User: A histidine in a strand of this bacterial dehydratase meets both a strand and a helix of a 92-residue minibinder. How does the rest fit together?
Target: MYFEDFSLGQVFVTAARTITETDILTYAYLSGDHTALHTDAEYAKGTIFGERIAHGPLGAVISGGLLVRLGIFEGSALAALEHHWVFKGPIRLNDTIHSRVTIVELRETSDGERGVLQRKVEIVNQRGEVVQTGHAKLLIAKRPEAQAKTAAPTS
Starting binder: SDDLDNPGDIVTITAEAPEFDDADALAELRQGIRLTLLFDAGMVSRNPSPFAQRAARKYLEAVNRPPDSVEVSREGGIKRMTARLVVDLSPS

Modelled complex:
């Protein structure tokens, strides 16, 4: 989707995904973060969570992949200008999460050549709890209608 | 005002909880910044424009940088740690 295709207050909801022990272990091996809260079931029993939880960044990564599957920024994203992400609560072993994405700002750059889009992201579990939140500002291409207007038709 | 007059990607990640170990939280936030930059690079690399391709390279060049700042605060029984990194997207 191009800048002109979005509306203020528009909401996108991603598919859901269950976060499994395999996902947590894969992230631990990839990142090198083997902190016991994420990897040691007996240790985790003694914590306020009572079980292993996912790393905060794993939730953000999964949310990013779910966003990519929506395709709404495919080919139109020019640059990320700002990210603000907050880990508010745990993603527990075998929680199912999805993301709700709300368009909260739309404006043109001062030269009118590109768009600036800000989105709010909420990661929501199967109990309806928001466990992570984010805001992201994106420099996004405008529709290439001007390119279509200048293209010479073949005879 | 045009955000491109000061072109930078500002990545800010905050952890909030009643309590946490500072070293563990910092490590988690550093990984969050790294993964945000990798996601940004992947997303903009799909656009062939020279601007988007430069942005993608800048994110990738920054993925192993430590945060520019780390702040810890406590308010109303909630502890917060915020890590911040700025990526310069200018052509120089």
């Amino acid at each position: 989707m191009y800048f002109e295709d979005f509306s203020l207050g528009q909401v996108f909801v991603t598919a859901a995904r269950t976060i499994t022990e395999t996902d947590i272990l894969t992230y631990a091996y990839l990142s090198g973060d083997h902190t016991a809260l994420h990897t040691d079931a007996e240790y985790a029993k003694g914590t306020i969570f009572g079980e292993r939880i996912a790393h905060g960044p794993l939730g953000a990564v999964i949310s990013g992949g779910l966003l990519v599957r929506l395709g709404i920024f495919e080919g139109s994203a020019l640059a990320a200008l700002e990210h603000h992400w907050v880990f508010k609560g745990p993603i527990r072993l075998n929680d199912t999460i999805h993301s709700r994405v709300t368009i909260v700002e739309l404006r043109e750059t001062s030269d009118g050549e590109r768009g600036v889009l800000q989105r709010k992201v909420e990661i929501v579990n199967q109990r309806g709890e928001v466990v992570q939140t984010g805001h992201a500002k994106l420099l996004i291409a405008k529709r290439p209608e001007a390119q279509a207007k200048t293209a010479a038709p073949t005879s | 005002s045009d955000d491109l007059d000061n072109p930078g990607d500002i990545v800010t990640i905050t952890a909030e909880a009643p309590e946490f170990d500072d070293a563990d939280a910092l490590a988690e936030l550093r990984q969050g910044i790294r993964l945000t930059l990798l996601f940004d690079a992947g997303m903009v690399s799909r656009n062939p424009s020279p601007f988007a391709q430069r942005a993608a390279r800048k994110y990738l060049e920054a993925v192993n940088r430590p945060p520019d700042s780390v702040e810890v605060s406590r308010e109303g029984g909630i502890k917060r740690m915020t890590a911040r990194l700025v990526v310069d997207l200018s052509p120089s």

Expert: That is target His83. The binder's first strand pairs with the target's Leu81 to Phe87, its first helix lies across His83 and nearby helices, and its second helix reaches Leu78, Ala80 and Leu139. The structures, like every gain, loss or lack of change, are computed rather than measured. Each variant is compared with the reference, the best design so far.

User: Binder Ala52 rests against target Leu78. Does Ala52→Arg strengthen the hold?

Expert: No, predicted binding gets weaker. Arg52 keeps Leu78 and hydrogen-bonds to the target backbone at Gly75 and Ala77, but contacts slip elsewhere, including binder Met43 with target Phe73. The long side chain may disturb the surrounding fit.

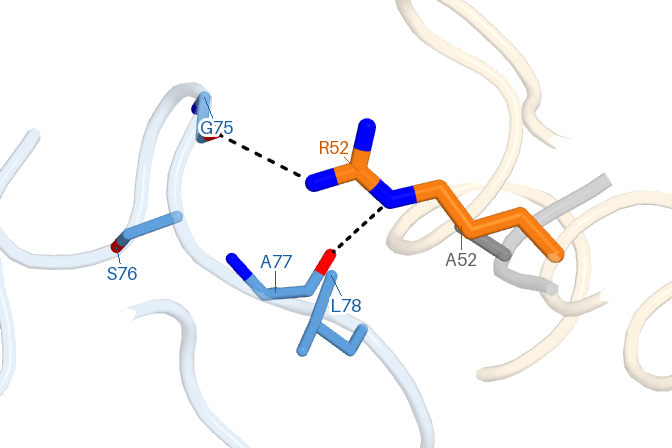
Ala52→Arg near target Gly75, Ala77 and Leu78, with the old side chain gray, the new one orange and target residues blue. Throughout, dashed lines are the polar contacts of just the one model drawn; the discussion ignores those that don't recur across predictions.

User: Binder Tyr59 hydrogen-bonds to the backbone of target Ala80. What does Tyr59→Trp do to affinity?

Expert: It sharply reduces predicted affinity. No reliable bound arrangement emerges, so the cause is uncertain, but the larger indole ring may not fit.

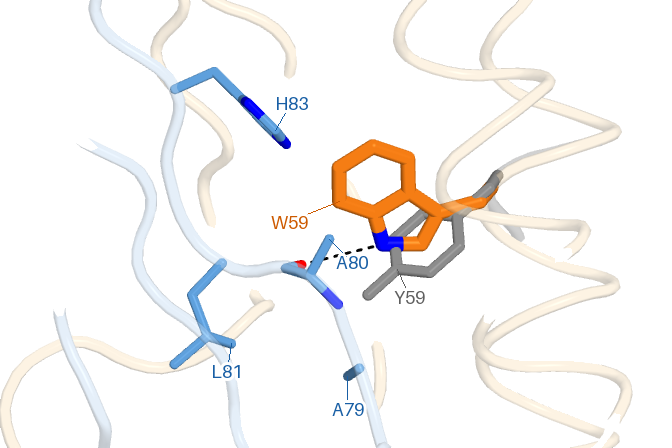
Tyr59→Trp near target Ala79, Ala80, Leu81 and His83.

User: Binder Ile10 pairs its backbone with target Leu81 and His83. Does Ile10→Pro make a better or a worse binder?

Expert: A far worse one in the predictions, with no trustworthy placement on the target. Proline lacks an amide hydrogen and restricts the backbone, which probably disrupts the strand pairing.

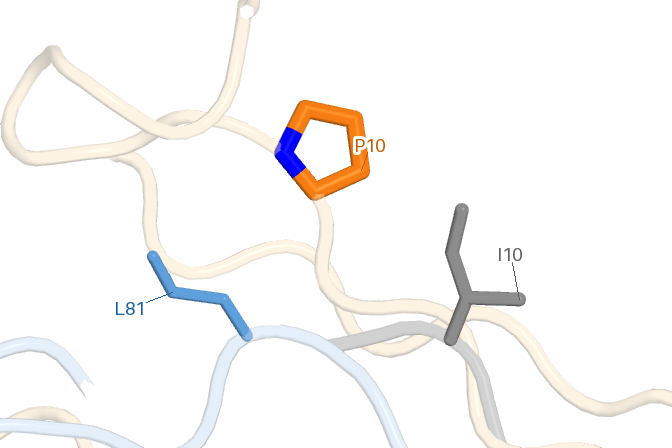
Ile10→Pro near target Leu81, with the variant laid onto the earlier design's pose.

User: Binder Asp40 touches target Ala80 and hydrogen-bonds to His83. Does Asp40→Tyr tighten binding?

Expert: Yes, predicted binding is much stronger, and this variant becomes the reference. Tyr40 lies against Ala80 and His83 and hydrogen-bonds to both His83 and Arg119. The ring likely fills space that aspartate leaves open while still offering a polar tip, outweighing a few contacts lost elsewhere.

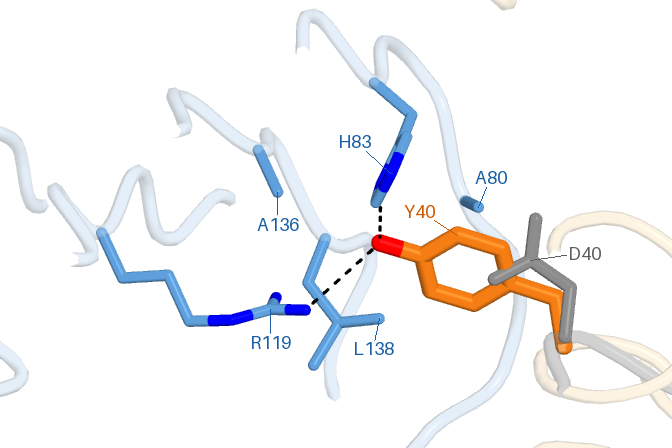
Asp40→Tyr among target Ala80, His83, Arg119, Ala136 and Leu138.

User: In this reference, binder Ile10 pairs with target His83. How does Ile10→Thr affect affinity?

Expert: Computed affinity stays about level. Thr10 only grazes Ala80 and Leu81, while binder Thr12 gains a backbone bond to Leu81 and loses one to Trp85. The strand appears to slide into an alternative pairing that serves comparably.

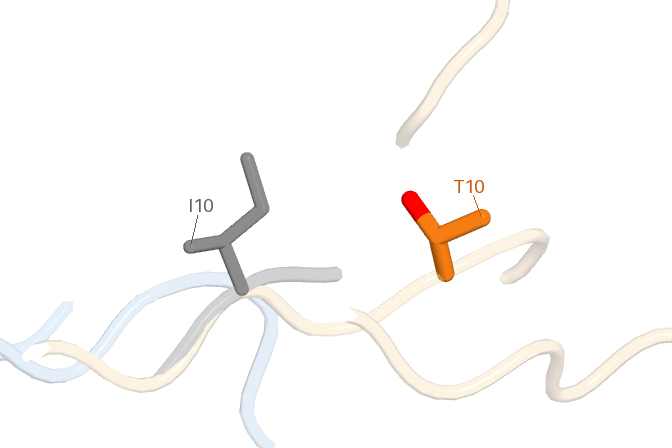
Ile10→Thr, with the old binder laid onto the new pose and no target residue near enough to be drawn.

User: Binder Asp9 has a backbone hydrogen bond with target Leu81. Is the binder better or worse with Asp9→Leu?

Expert: Better, by prediction, so the reference now carries Leu9 and Tyr40. Leu9 nestles against Ala80, Leu81 and Glu82. The gain plausibly comes from added nonpolar contact and from removing a negative charge beside Glu82.

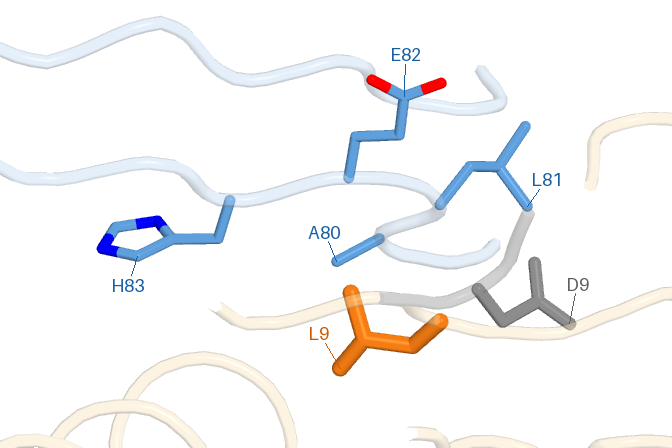
Asp9→Leu beside target Ala80, Leu81, Glu82 and His83.

User: Binder Leu4, in a loop, brushes target Asp111, Arg114 and Leu139. Does Leu4→Tyr firm up the grip?

Expert: No, modelled binding stays roughly where it was. Tyr4 merely skims Arg114, and binder Asp3 takes over Asp2's salt bridge with target Arg107. This loop seems too loosely engaged for a ring to help.

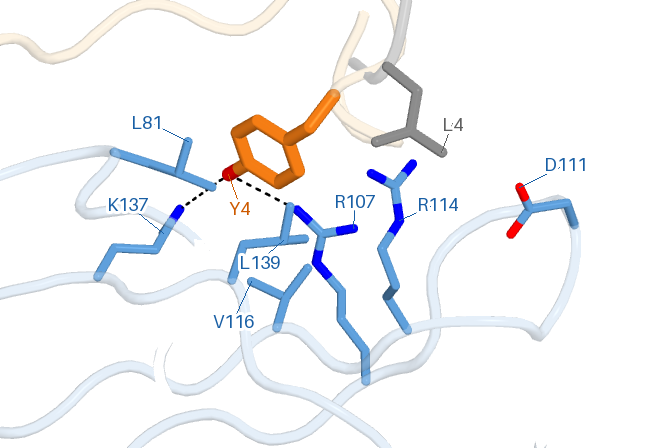
Leu4→Tyr near target Arg107, Asp111, Arg114 and Leu139.

User: Binder Phe51 leans on target Leu139. What does Phe51→Leu do to affinity?

Expert: It leaves predicted affinity essentially alone. Leu51 sits against Arg114 instead, suggesting that the ring's contact with Leu139 is replaceable.

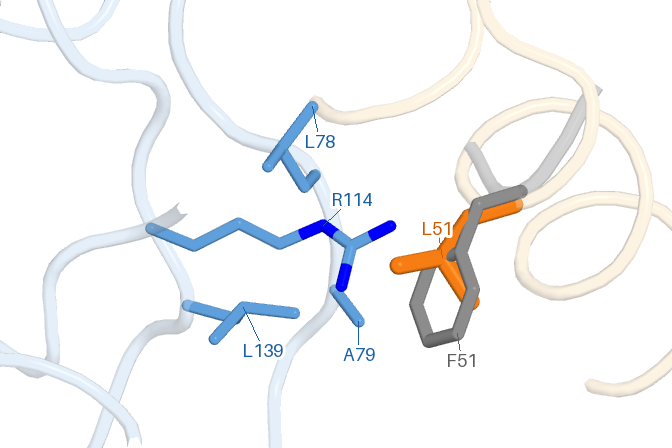
Phe51→Leu near target Leu78, Arg114 and Leu139.

User: Binder Ala55 makes only glancing contact with target Leu78 and Ala79. Does Ala55→Gly give a better or a worse binder?

Expert: Neither; the prediction is comparable. Gly55 has no lasting target contact, while binder Tyr40 and Met43 reach Leu138 and binder Phe39 loses Val68. The missing methyl group probably contributes little.

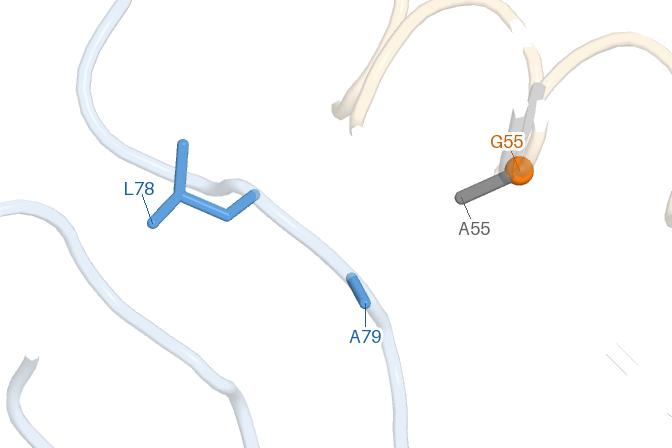
Ala55→Gly beside target Leu78 and Ala79.

User: Back at binder Phe51, which contacts target Leu139, does Phe51→Asp strengthen binding?

Expert: No, binding is expected to stay much the same. Asp51 forms a salt bridge with Arg114, which may offset the lost nonpolar contact, or the position may simply matter little.

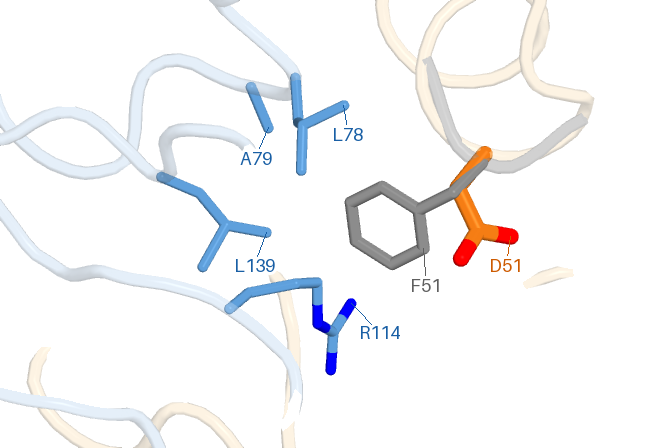
Phe51→Asp near target Leu78, Arg114 and Leu139.

User: And what does Phe51→Tyr, adding a hydroxyl to that ring on Leu139, do to affinity?

Expert: Predicted affinity hardly moves, although Tyr51 touches Leu78 and Arg114 as well as Leu139. With aromatic, aliphatic and acidic residues all comparable, this looks like a tolerant edge of the interface.

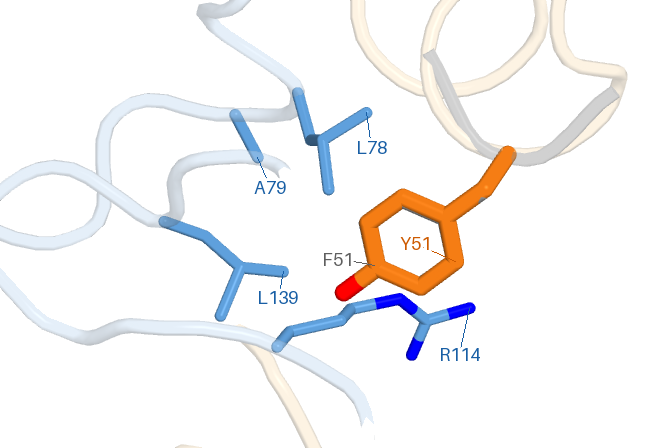
Phe51→Tyr near target Leu78, Arg114 and Leu139.

User: Binder Glu28 touches target Pro57, hydrogen-bonds to the Gly56 backbone and sits near the like-charged Asp33. Is Glu28→Gln better or worse?

Expert: Neither, as modelled. Gln28 keeps Gly56 and Pro57, hydrogen-bonds to Asp33 and His38, and rests on His55. The chemistry looks more suitable, so the contacts don't explain the lack of gain.

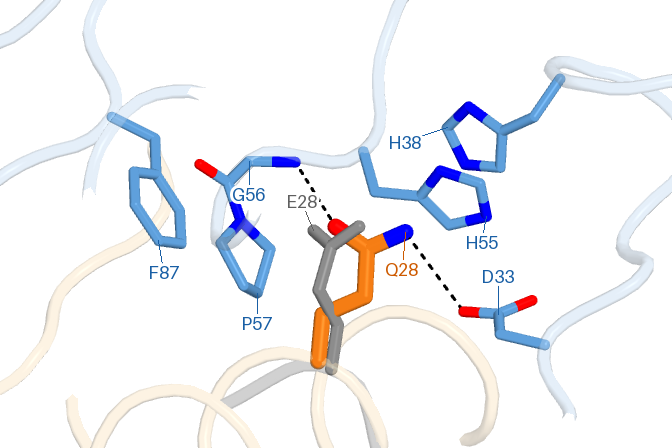
Glu28→Gln among target Asp33, His38, His55, Gly56 and Pro57.

User: Binder Glu16 contacts target Val86, pairs its backbone with Phe87 and forms a salt bridge with Lys88. Does Glu16→Met strengthen the hold?

Expert: No, computed binding holds about steady. Met16 retains the Val86 contact and backbone pairing, and lies along Lys88. The salt bridge is apparently dispensable, perhaps because nonpolar contact replaces it.

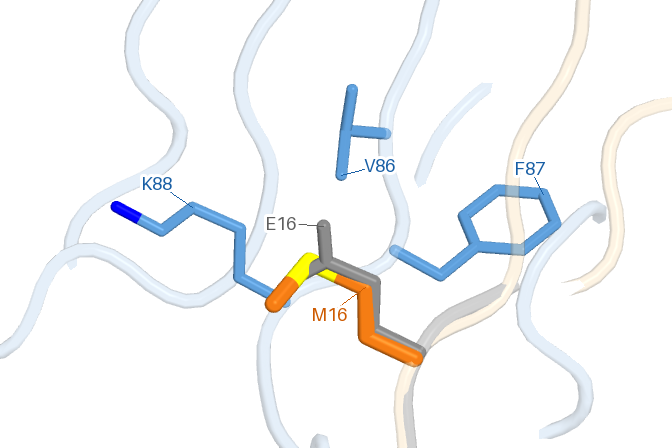
Glu16→Met beside target Val86, Phe87 and Lys88.

User: Returning to binder Tyr59 and its hydrogen bond to the target's Ala80 backbone, what does Tyr59→Leu do to affinity?

Expert: It leaves predicted affinity about unchanged, though Leu59 makes no consistent target contact. That suggests the hydrogen bond is optional, and that tryptophan's problem is size or shape.

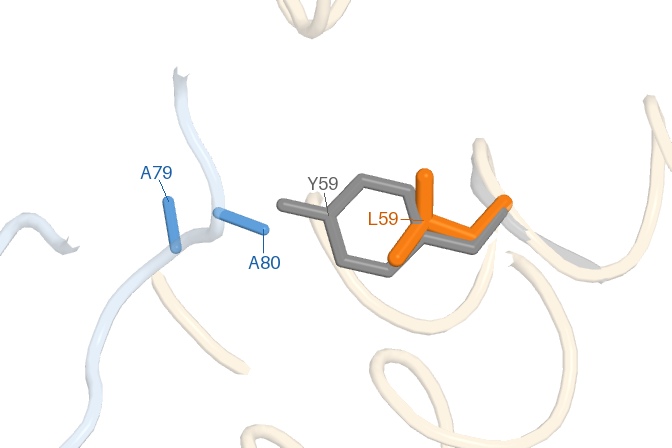
Tyr59→Leu near target Ala79 and Ala80.

User: Binder Ile10 pairs with target Leu81 and His83 in the current reference. Does Ile10→Leu make a better or a worse binder?

Expert: Neither; it is predicted to be comparable. Leu10 preserves that pairing and also touches His84. Alongside threonine and proline, this suggests that a backbone able to pair matters more here than the particular side chain.

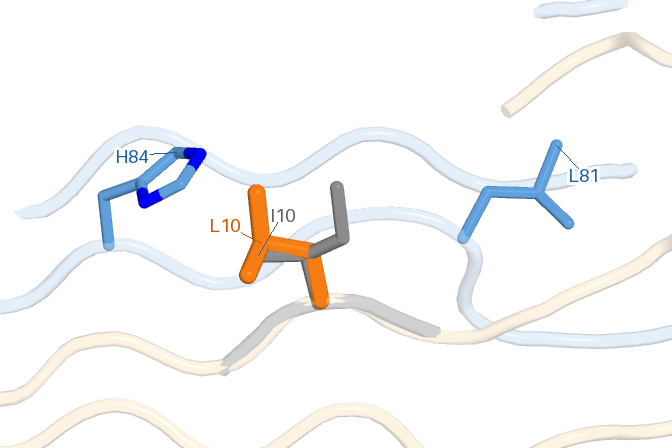
Ile10→Leu beside target Leu81 and His84.

User: Which design comes out best overall?

Expert: The one carrying Asp40→Tyr and Asp9→Leu. It is predicted to bind far better than the start, with a confidently modelled interface.
Final binder: SDDLDNPGLIVTITAEAPEFDDADALAELRQGIRLTLLFYAGMVSRNPSPFAQRAARKYLEAVNRPPDSVEVSREGGIKRMTARLVVDLSPS

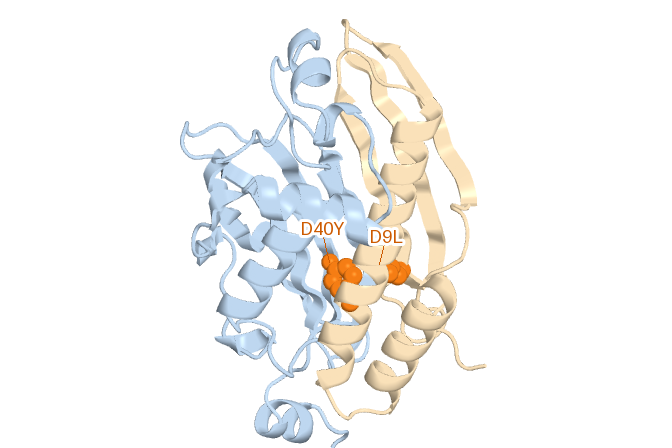
The whole final complex, with the target pale blue, the binder pale orange and the side chains that differ from the start as orange spheres.

User: So what does this target want from a binder?

Expert: The predictions favor a strand, binder positions 10 to 16, that pairs with target Leu81 through Phe87, with a nonpolar side chain such as leucine at position 9 over Ala80 to Glu82. Most of all, they favor tyrosine at binder position 40, its ring against target Ala80 and His83 and its hydroxyl within reach of polar partners such as Arg119. Binder Leu35, Phe39, Met43 and Val44 supply nonpolar contact with target Tyr27, Val61, Val68, Phe73 and Ala77 to Ala79, though no variant tests them.

Binder positions 4, 16, 28, 51 and 55 accept the replacements tried without a predicted gain, so an extra hydrogen bond or salt bridge does not guarantee improvement. The predictions favor keeping position 52 small, as alanine, and avoiding arginine there, proline at position 10 and tryptophan at position 59.